# Fitting a nanobody to a bacterial PilZ domain

The site on this bacterial PilZ domain-containing protein posed a problem of mixed chemistry. Its strands and loops presented leucine, isoleucine, methionine and aromatic side chains next to arginine, aspartate and glutamate. A nanobody had to cover nonpolar surface without leaving nearby charges short of partners.

Target sequence: MELETDMERRWSDRLHVALDAVLLPQDSPLERCRTRDIGLEGAFLCTRQPRFRTGTRLDVEFLVPRDGELARRCLPALVIHHAEDGLGVMFLAFDQQTFRSIEELVYGTASLRLGAGN

Starting nanobody: QVQLQESGGGLVQAGGSLRLSCAGSGRWSEVNGVAWFRQAPGKEREFVSSIRFTVGRTVYRDSVKGRFTIARDNAANAVYLQMNSLKPEDTAVYYCAAIGYRDADVYWGQGTQVTVSS

Co-folded model of the target and the binder:
């Protein structure tokens, strides 16, 4: 039985935005890049000849807008997808502050959302 | 820590079905989710499906959506992948990976071979 719910759609929602990002692998030099899109479960990161194979665990750091400033958010991720111009990652863990930042970015309007975040 | 054992692989005709199991031992209560990956000979490993335990969210690569179903059996400390309408391009070694809660460690199984003949 296939049932499309609002919850499943929201988990797959992606904001198409170019955020400054840094790939932080454990045993190789960091790589600066930009997102193509970001959602609650992951992001697509623009890089020309992806260096990281599917199954690679790395940290990703994003600069996310918050109250007129840029906030630095870092979270662990797993590479799950390759494309000609980048790679997709799945976020492995969420601290509360980072989850709320991504949620506000993806689902927020230009104005501040009251009572957002969980 | 967490030890994983895949099972349920084998040889099957195109259009057939298989059910893979990823059984965990050790500190299974500290696992936040499971992901399935696969790797065909001479190809890069690719993501297949994942389930996140805390919210029950499932994710599928596009090429398997509607054919594969991932589900948790908490009583058995296991996750299974039901694979229906199998195609020759699904031939691969399938690996499960468990994702830890606190430090987002990833624990890999040894893999189980799936072969789909024409």
């Amino acid at each position: 039985m296939e049932l499309e719910t609002d919850m499943e759609r929201r988990w797959s929602d992606r904001l198409h935005v170019a955020l400054d990002a840094v790939l932080l692998p454990q045993d190789s030099p960091l790589e600066r890049c930009r997102t193509r899109d970001i959602g609650l479960e992951g992001a697509f990161l623009c890089t020309r000849q992806p260096r990281f194979r599917t199954g690679t665990r790395l940290d990703v750091e994003f600069l996310v807008p918050r109250d007129g400033e840029l906030a630095r958010r870092c979270l662990p991720a797993l590479v799950i997808h390759h494309a000609e111009d980048g790679l997709g990652v799945m976020f492995l863990a969420f601290d509360q502050q980072t989850f709320r930042s991504i949620e506000e970015l993806v689902y927020g309007t230009a104005s501040l959302r009251l009572g957002a975040g969980n | 820590q967490v030890q994983l054992q895949e099972s349920g692989g084998g040889l099957v005709q195109a259009g057939g079905s298989l059910r893979l199991s990823c059984a965990g031992s050790g500190r299974w209560s500290e696992v936040n989710g499971v992901a399935w990956f696969r790797q065909a000979p001479g190809k890069e490993r690719e993501f297949v499906s994942s389930i996140r335990f805390t919210v029950g969210r499932t994710v599928y690569r596009d090429s398997v959506k509607g054919r594969f179903t991932i589900a948790r059996d908490n009583a058995a400390n296991a996750v299974y992948l039901q694979m229906n309408s199998l195609k020759p391009e699904d031939t691969a070694v399938y690996y499960c990976a468990a994702i830890g809660y606190r430090d987002a460690d990833v624990y890999w199984g040894q893999g189980t071979q799936v072969t789909v003949s024409s």

All structures and binding effects described here were computed, and none was measured. Numbering runs sequentially along each chain rather than following an antibody scheme. Both chains had an Arg57, so I always say whose it is.

In the starting model, nanobody framework residues Phe37, Arg45, Phe47 and Trp108 lay against target Thr54, Gly55, Leu78 and Ile80. CDR2 reached target Trp11 and Glu41, while CDR3 met the target's Arg57 and Leu92. Every swap was made in the nanobody, and each mutant was compared with the reference, the best design up to that point.

## CDR2 and its neighboring loops

With R52I and V55W, predicted binding was improved. Arg52 had formed a salt bridge with target Glu41 and hydrogen bonds to the backbone of Phe91 and Leu92, whereas Ile52 only grazed Leu92. Trp55 kept valine's contact with target Trp11 and also reached Phe94. The pose shifted, bringing nanobody Phe37, Ser50 and Val106 against the target's Gly55, Met90 and Arg57, respectively. Added nonpolar packing probably outweighed the lost polar bonds, though neither swap could be credited alone. This mutant became the reference.

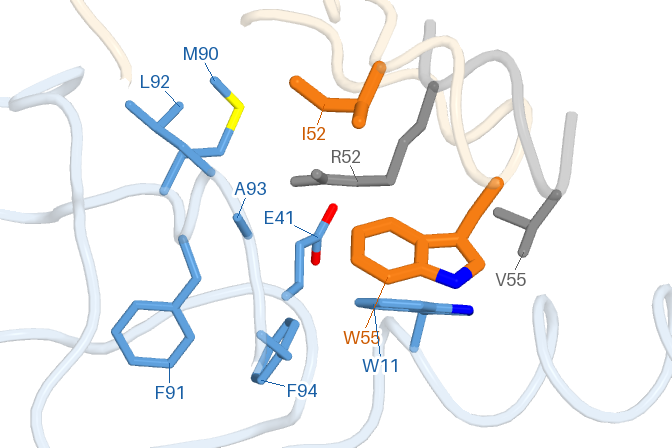
R52I and V55W near target Trp11, Glu41, Leu92 and Phe94, with old side chains in gray, new ones in orange and target residues in blue. Throughout, dashed lines are the polar contacts of just the one model drawn; only those that persist from model to model count as bonds in the text.

T58P with A104T was predicted to be deleterious. Position 58, in CDR2, made no lasting target contact as either residue. In CDR3, Ala104 had packed against target Pro76 and Leu92 and hydrogen-bonded through its backbone to the target's Arg57, but threonine merely brushed that arginine. The branched side chain may have fitted poorly, or proline may have strained CDR2.

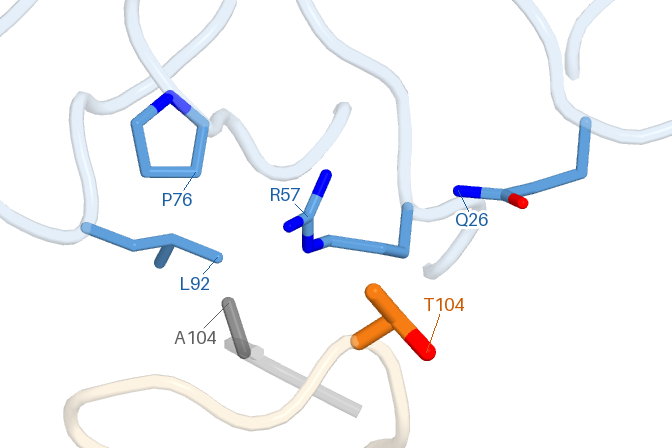
A104T beside the target's Arg57, Pro76 and Leu92.

Combining I52V and I99N greatly reduced predicted binding, and no reliable pose emerged. Both isoleucines had touched target Leu92, Ile52 lightly and CDR3's Ile99 more fully. Shortening one and making the other polar plausibly left that leucine poorly covered.

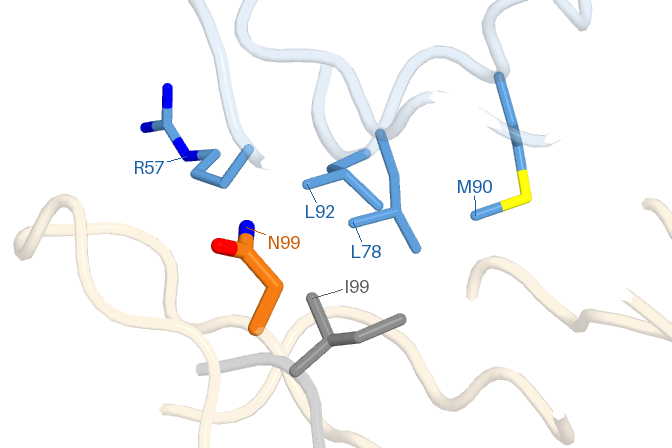
I99N near target Leu78, Met90 and Leu92.

The modelled interface deteriorated sharply with R57A and A104T, to the point that the nanobody could not be placed with confidence. The nanobody's Arg57 had packed against target Trp11 and Glu41, engaging the latter through both a salt bridge and a hydrogen bond to its backbone. Alanine could supply neither the reach nor the charge, although A104T had already appeared in an unfavorable pair and may have shared the blame.

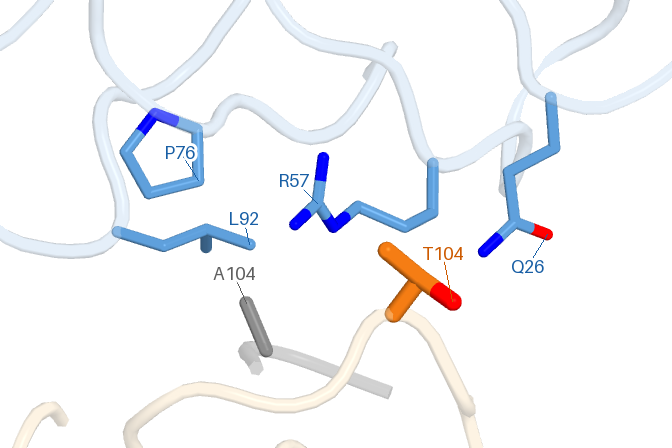
A104T near the target's Arg57, Pro76 and Leu92, with the mutant laid onto the reference pose.

W55D together with R57K was predicted to be strongly deleterious, again without a dependable pose. Aspartate put a charge where the indole had lain against target Trp11 and Phe94. Lysine preserved the positive charge that had paired with target Glu41, but lacked arginine's flat, multiply hydrogen-bonding head. Either change could have unseated CDR2.

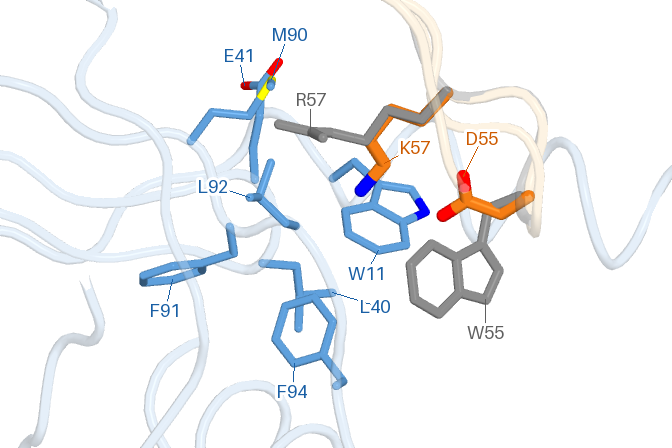
W55D and R57K near target Trp11, Glu41 and Phe94, with the mutant superimposed on the reference pose.

For W55T and D103T, predicted binding was reduced. Thr55 lost steady contact with the target, while CDR3's Thr103 kept the backbone hydrogen bond to the target's Arg57. Nanobody Ile52 settled against target Leu92 as Ala104 left it. The missing aromatic packing on Trp11 and Phe94 seemed the likelier cost.

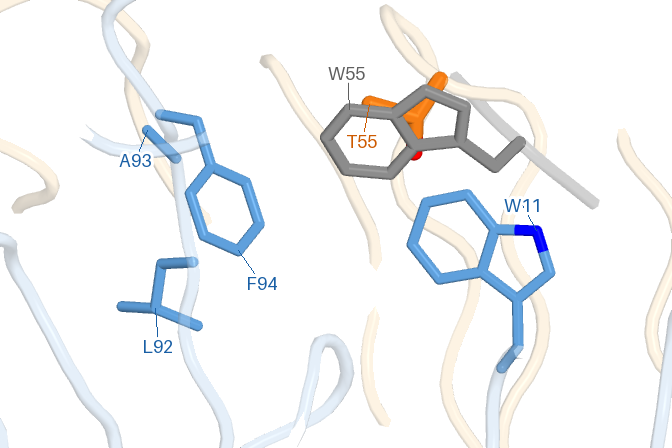
W55T beside target Trp11 and Phe94.

A35D with I52G brought a large drop in predicted binding and left the pose uncertain. CDR1's Ala35 had only skimmed target Leu78, as Ile52 had Leu92. Even light contacts may restrict what fits: aspartate could have buried a charge beside a leucine, while glycine removed a side chain and may have loosened CDR2. The reference still carried only R52I and V55W.

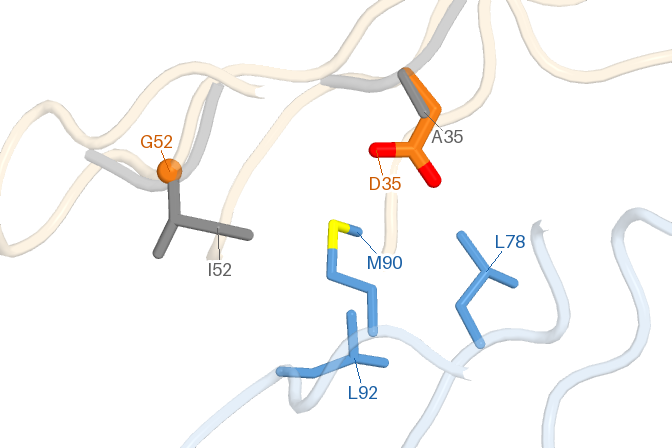
A35D and I52G near target Leu78, Met90 and Leu92, with the mutant placed on the reference pose.

## CDR3 at the target's Arg57

The pair D103R and A104Y was predicted to be beneficial. Arg103 retained the backbone hydrogen bond to the target's Arg57. Tyr104 packed against that arginine, giving up alanine's backbone bond and its contacts with target Pro76 and Leu92. The nanobody's Arg57 also stopped packing on target Glu41. Aromatic rings often sit well against arginine, but these contacts did not fully explain the gain. Both swaps were carried into the new reference.

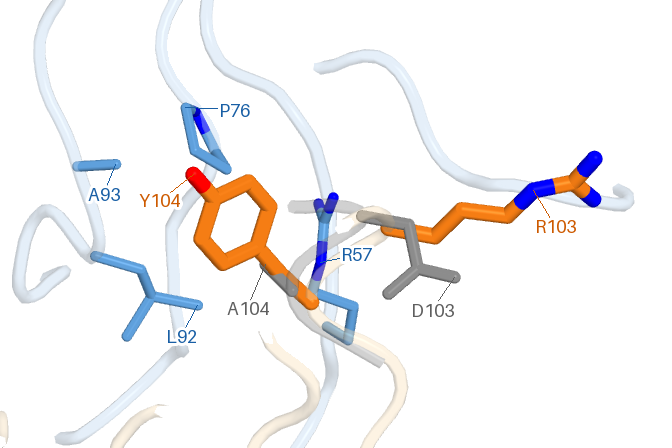
D103R and A104Y near the target's Arg57, Pro76 and Leu92.

With I52R and R103L, the modelled interface deteriorated markedly. Arg52 recovered its hydrogen bonds to the backbone of target Phe91 and Leu92 and packed on Leu92, but Leu103 had no persistent contact. The pose moved: nanobody Phe37 traded target Gly55 for Ile80, Ser50 left Met90, and the nanobody's Arg57 lost a hydrogen bond to the Phe91 backbone. The recovered bonds apparently could not offset these losses.

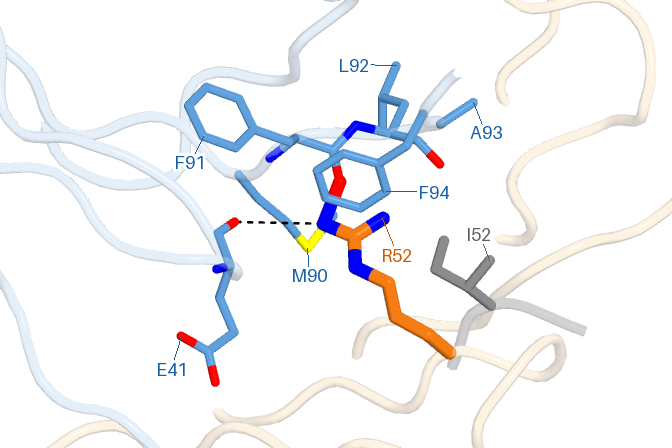
I52R near target Glu41, Met90, Phe91 and Leu92.

## The surface around the target's Met90 and Leu92

N32F and V59L together improved predicted binding. In CDR1, Asn32 had scarcely reached target Leu92, whereas Phe32 packed against both Leu92 and Ala93. In CDR2, Leu59 kept valine's contact with target Met90, and Ile52 now joined it. Fuller hydrophobic cover was a reasonable explanation. CDR3 adjusted too, with the Arg102 backbone bonding to the target's Arg57 as Tyr104 came off it. This mutant took over as the reference.

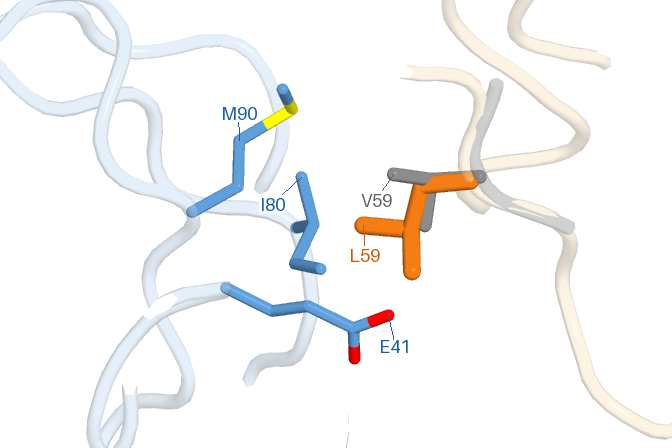
V59L beside target Glu41, Ile80 and Met90.

R57Y with R102Y was predicted to be highly deleterious. Tyr57 packed on target Trp11 and Glu41 but lacked arginine's hydrogen bond to the Phe91 backbone. Tyr102 made no stable contact, and the backbone bonds to the target's Arg57 passed from nanobody positions 100 and 102 to 103 and 104. Arg103 lost a salt bridge to target Asp59, which it had made in this reference, and Tyr104 lost a bond to the Leu24 backbone. The damage thus seemed to spread along CDR3.

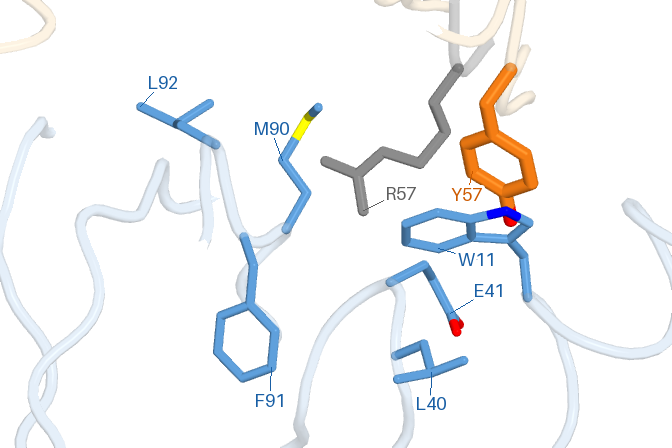
R57Y near target Trp11, Glu41 and Phe91.

## The CDR3 edge near the target's Leu24 to Gln26

Predicted binding was essentially unchanged by Y104A and D105E. Tyr104 had hydrogen-bonded to the backbone of target Leu24 and Pro25 and packed on Pro25, Gln26 and Leu58. Alanine kept the Gln26 contact and made a main-chain to main-chain bond with the target's Arg57. Glu105 lost aspartate's backbone bond to that arginine, as did Arg102, but Tyr101 gained one. Nanobody Phe32 reached target Pro76, and Ile99 replaced Phe37 on Leu78. Repacking may have balanced the losses, and the reference stayed as it was.

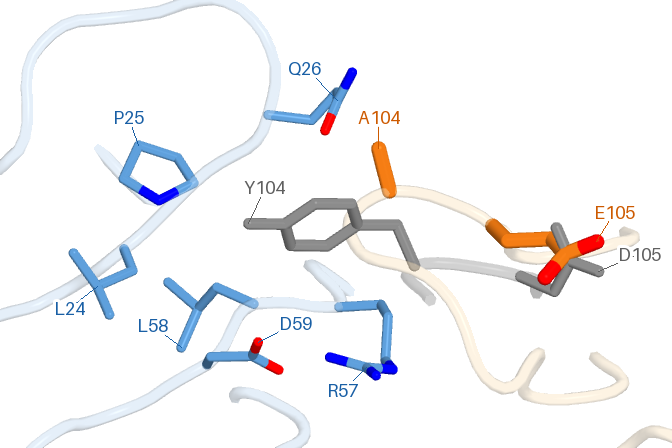
Y104A and D105E near the target's Leu24, Pro25, Gln26 and Arg57.

## CDR2 and CDR3 across the strand face

The I52V and R57Y mutant showed reduced predicted binding. Valine only grazed target Met90, where isoleucine had packed. This time Tyr57 kept the bond to the target's Phe91 backbone while contacting Trp11 and Glu41, so that bond did not require arginine. Nanobody Phe32 and Ile99 gained contacts, but Gly100 and Arg102 let go of the target's Arg57, and Tyr104 lost its bond to Pro25. Thinner packing and a disturbed CDR3 could both have contributed.

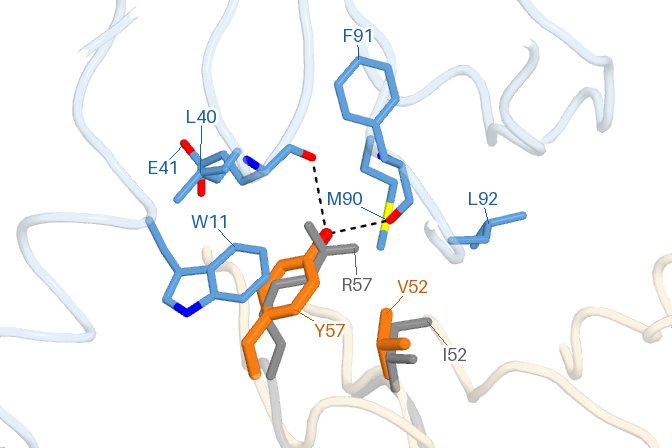
I52V and R57Y near target Trp11, Glu41, Met90 and Phe91.

Under I52T and L59I, the modelled interface deteriorated severely. Thr52 withdrew from target Met90. Ile59 still packed there and also touched Glu41, while nanobody Tyr104 gained contact with the target's Arg57. A smaller, polar residue at 52 was the more obvious suspect, though so few lost contacts hardly accounted for the size of the effect.

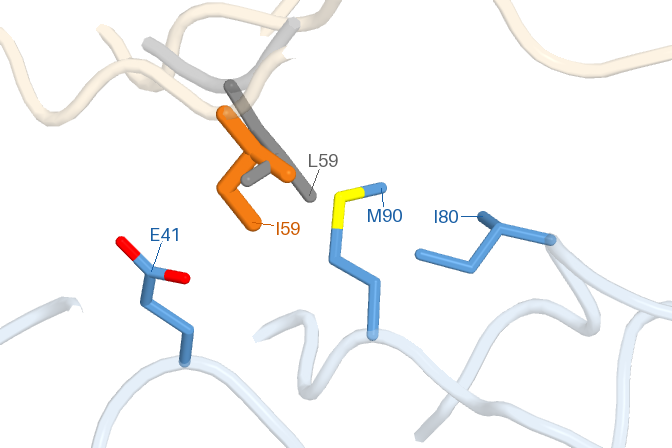
L59I beside target Glu41, Ile80 and Met90.

S50E plus R102P was predicted to be very deleterious. CDR2's Glu50 still lay on target Met90, but brought a charge to that nonpolar surface, and Ile52 lost its hold there. Pro102 made no steady contact and may have constrained CDR3. Backbone bonding to the target's Arg57 again moved to nanobody positions 103 and 104, and the salt bridge with target Asp59 disappeared.

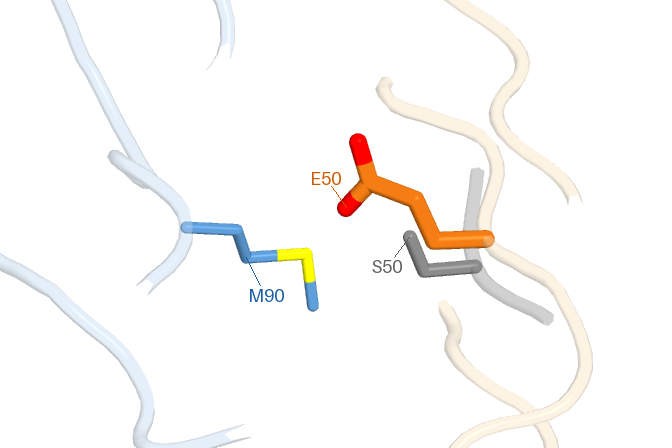
S50E next to target Met90.

I52R and G100F lowered predicted binding. Arg52 exchanged packing on target Met90 for a hydrogen bond to the Phe91 backbone. Phe100 lost glycine's backbone bond to the target's Arg57 and found no lasting contact of its own. CDR3 underwent the same shift in bonding, losing its links to target Asp59 and Leu24, which suggested that a ring at 100 fitted the loop poorly.

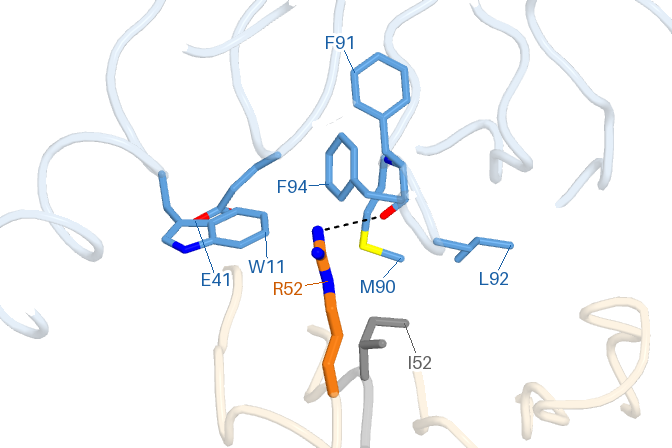
I52R near target Glu41, Met90 and Phe91.

With G100Y and Y104S, predicted binding fell steeply. Tyr100 only brushed the target's Arg57, and Ser104 replaced tyrosine's broad contacts with packing and a hydrogen bond at target Gln26 alone. Nanobody Tyr101 reached target Ala93, but Arg102 and Asp105 lost their bonds to the target's Arg57, and the Asp59 salt bridge broke. Since a small residue at 104 had been tolerated alongside D105E, losing glycine was a plausible cause.

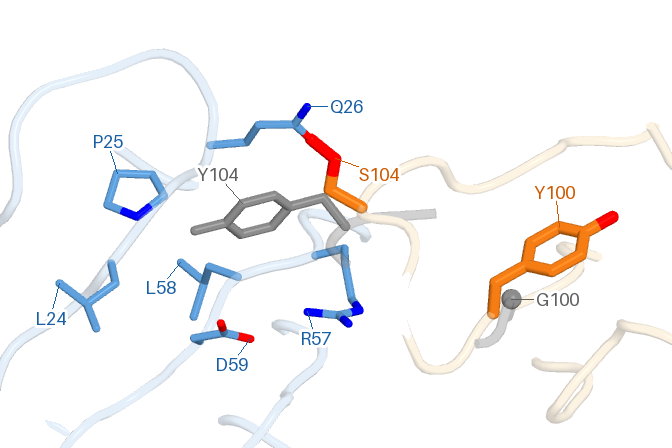
G100Y and Y104S near the target's Gln26, Arg57 and Asp59.

## The whole interface

The best design carried N32F, R52I, V55W, V59L, D103R and A104Y. Its predicted binding was greatly improved over the start, and its interface was modelled with confidence.

Final nanobody: QVQLQESGGGLVQAGGSLRLSCAGSGRWSEVFGVAWFRQAPGKEREFVSSIIFTWGRTLYRDSVKGRFTIARDNAANAVYLQMNSLKPEDTAVYYCAAIGYRRYDVYWGQGTQVTVSS

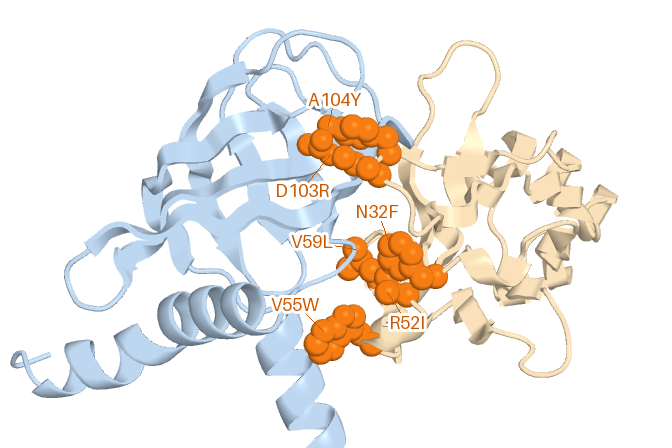
The final complex, with the target in pale blue, the nanobody in pale orange and side chains that differ from the start as orange spheres.

Because swaps came in pairs, preferences at single positions remained inferences. The predictions favored hydrophobic cover for the target's Met90, Leu92 and Ala93, supplied by nanobody Phe32, Ile52, Leu59 and Ile99, with a small, uncharged Ser50 alongside. They favored a large aromatic at 55, which ended against target Phe94 and Phe99, and arginine at nanobody position 57, beside target Trp11. Framework Phe37, Phe47 and Trp108, never varied, covered the target's Thr54, Gly55, Leu78 and Ile80.

On the polar side, the favored CDR3 offered the backbone of Gly100, Arg102 and Asp105 to the target's Arg57 and paired Arg103 with target Asp59. Tyrosine at 104 suited the edge at target Leu24 to Gln26, though it appeared replaceable.

The predictions argued against acidic residues at nanobody positions 35, 50 and 55, a polar residue at 99, and smaller or charged replacements for Ile52. They also disfavored replacing the nanobody's Arg57, adding bulk at Gly100, or putting proline or tyrosine at 102.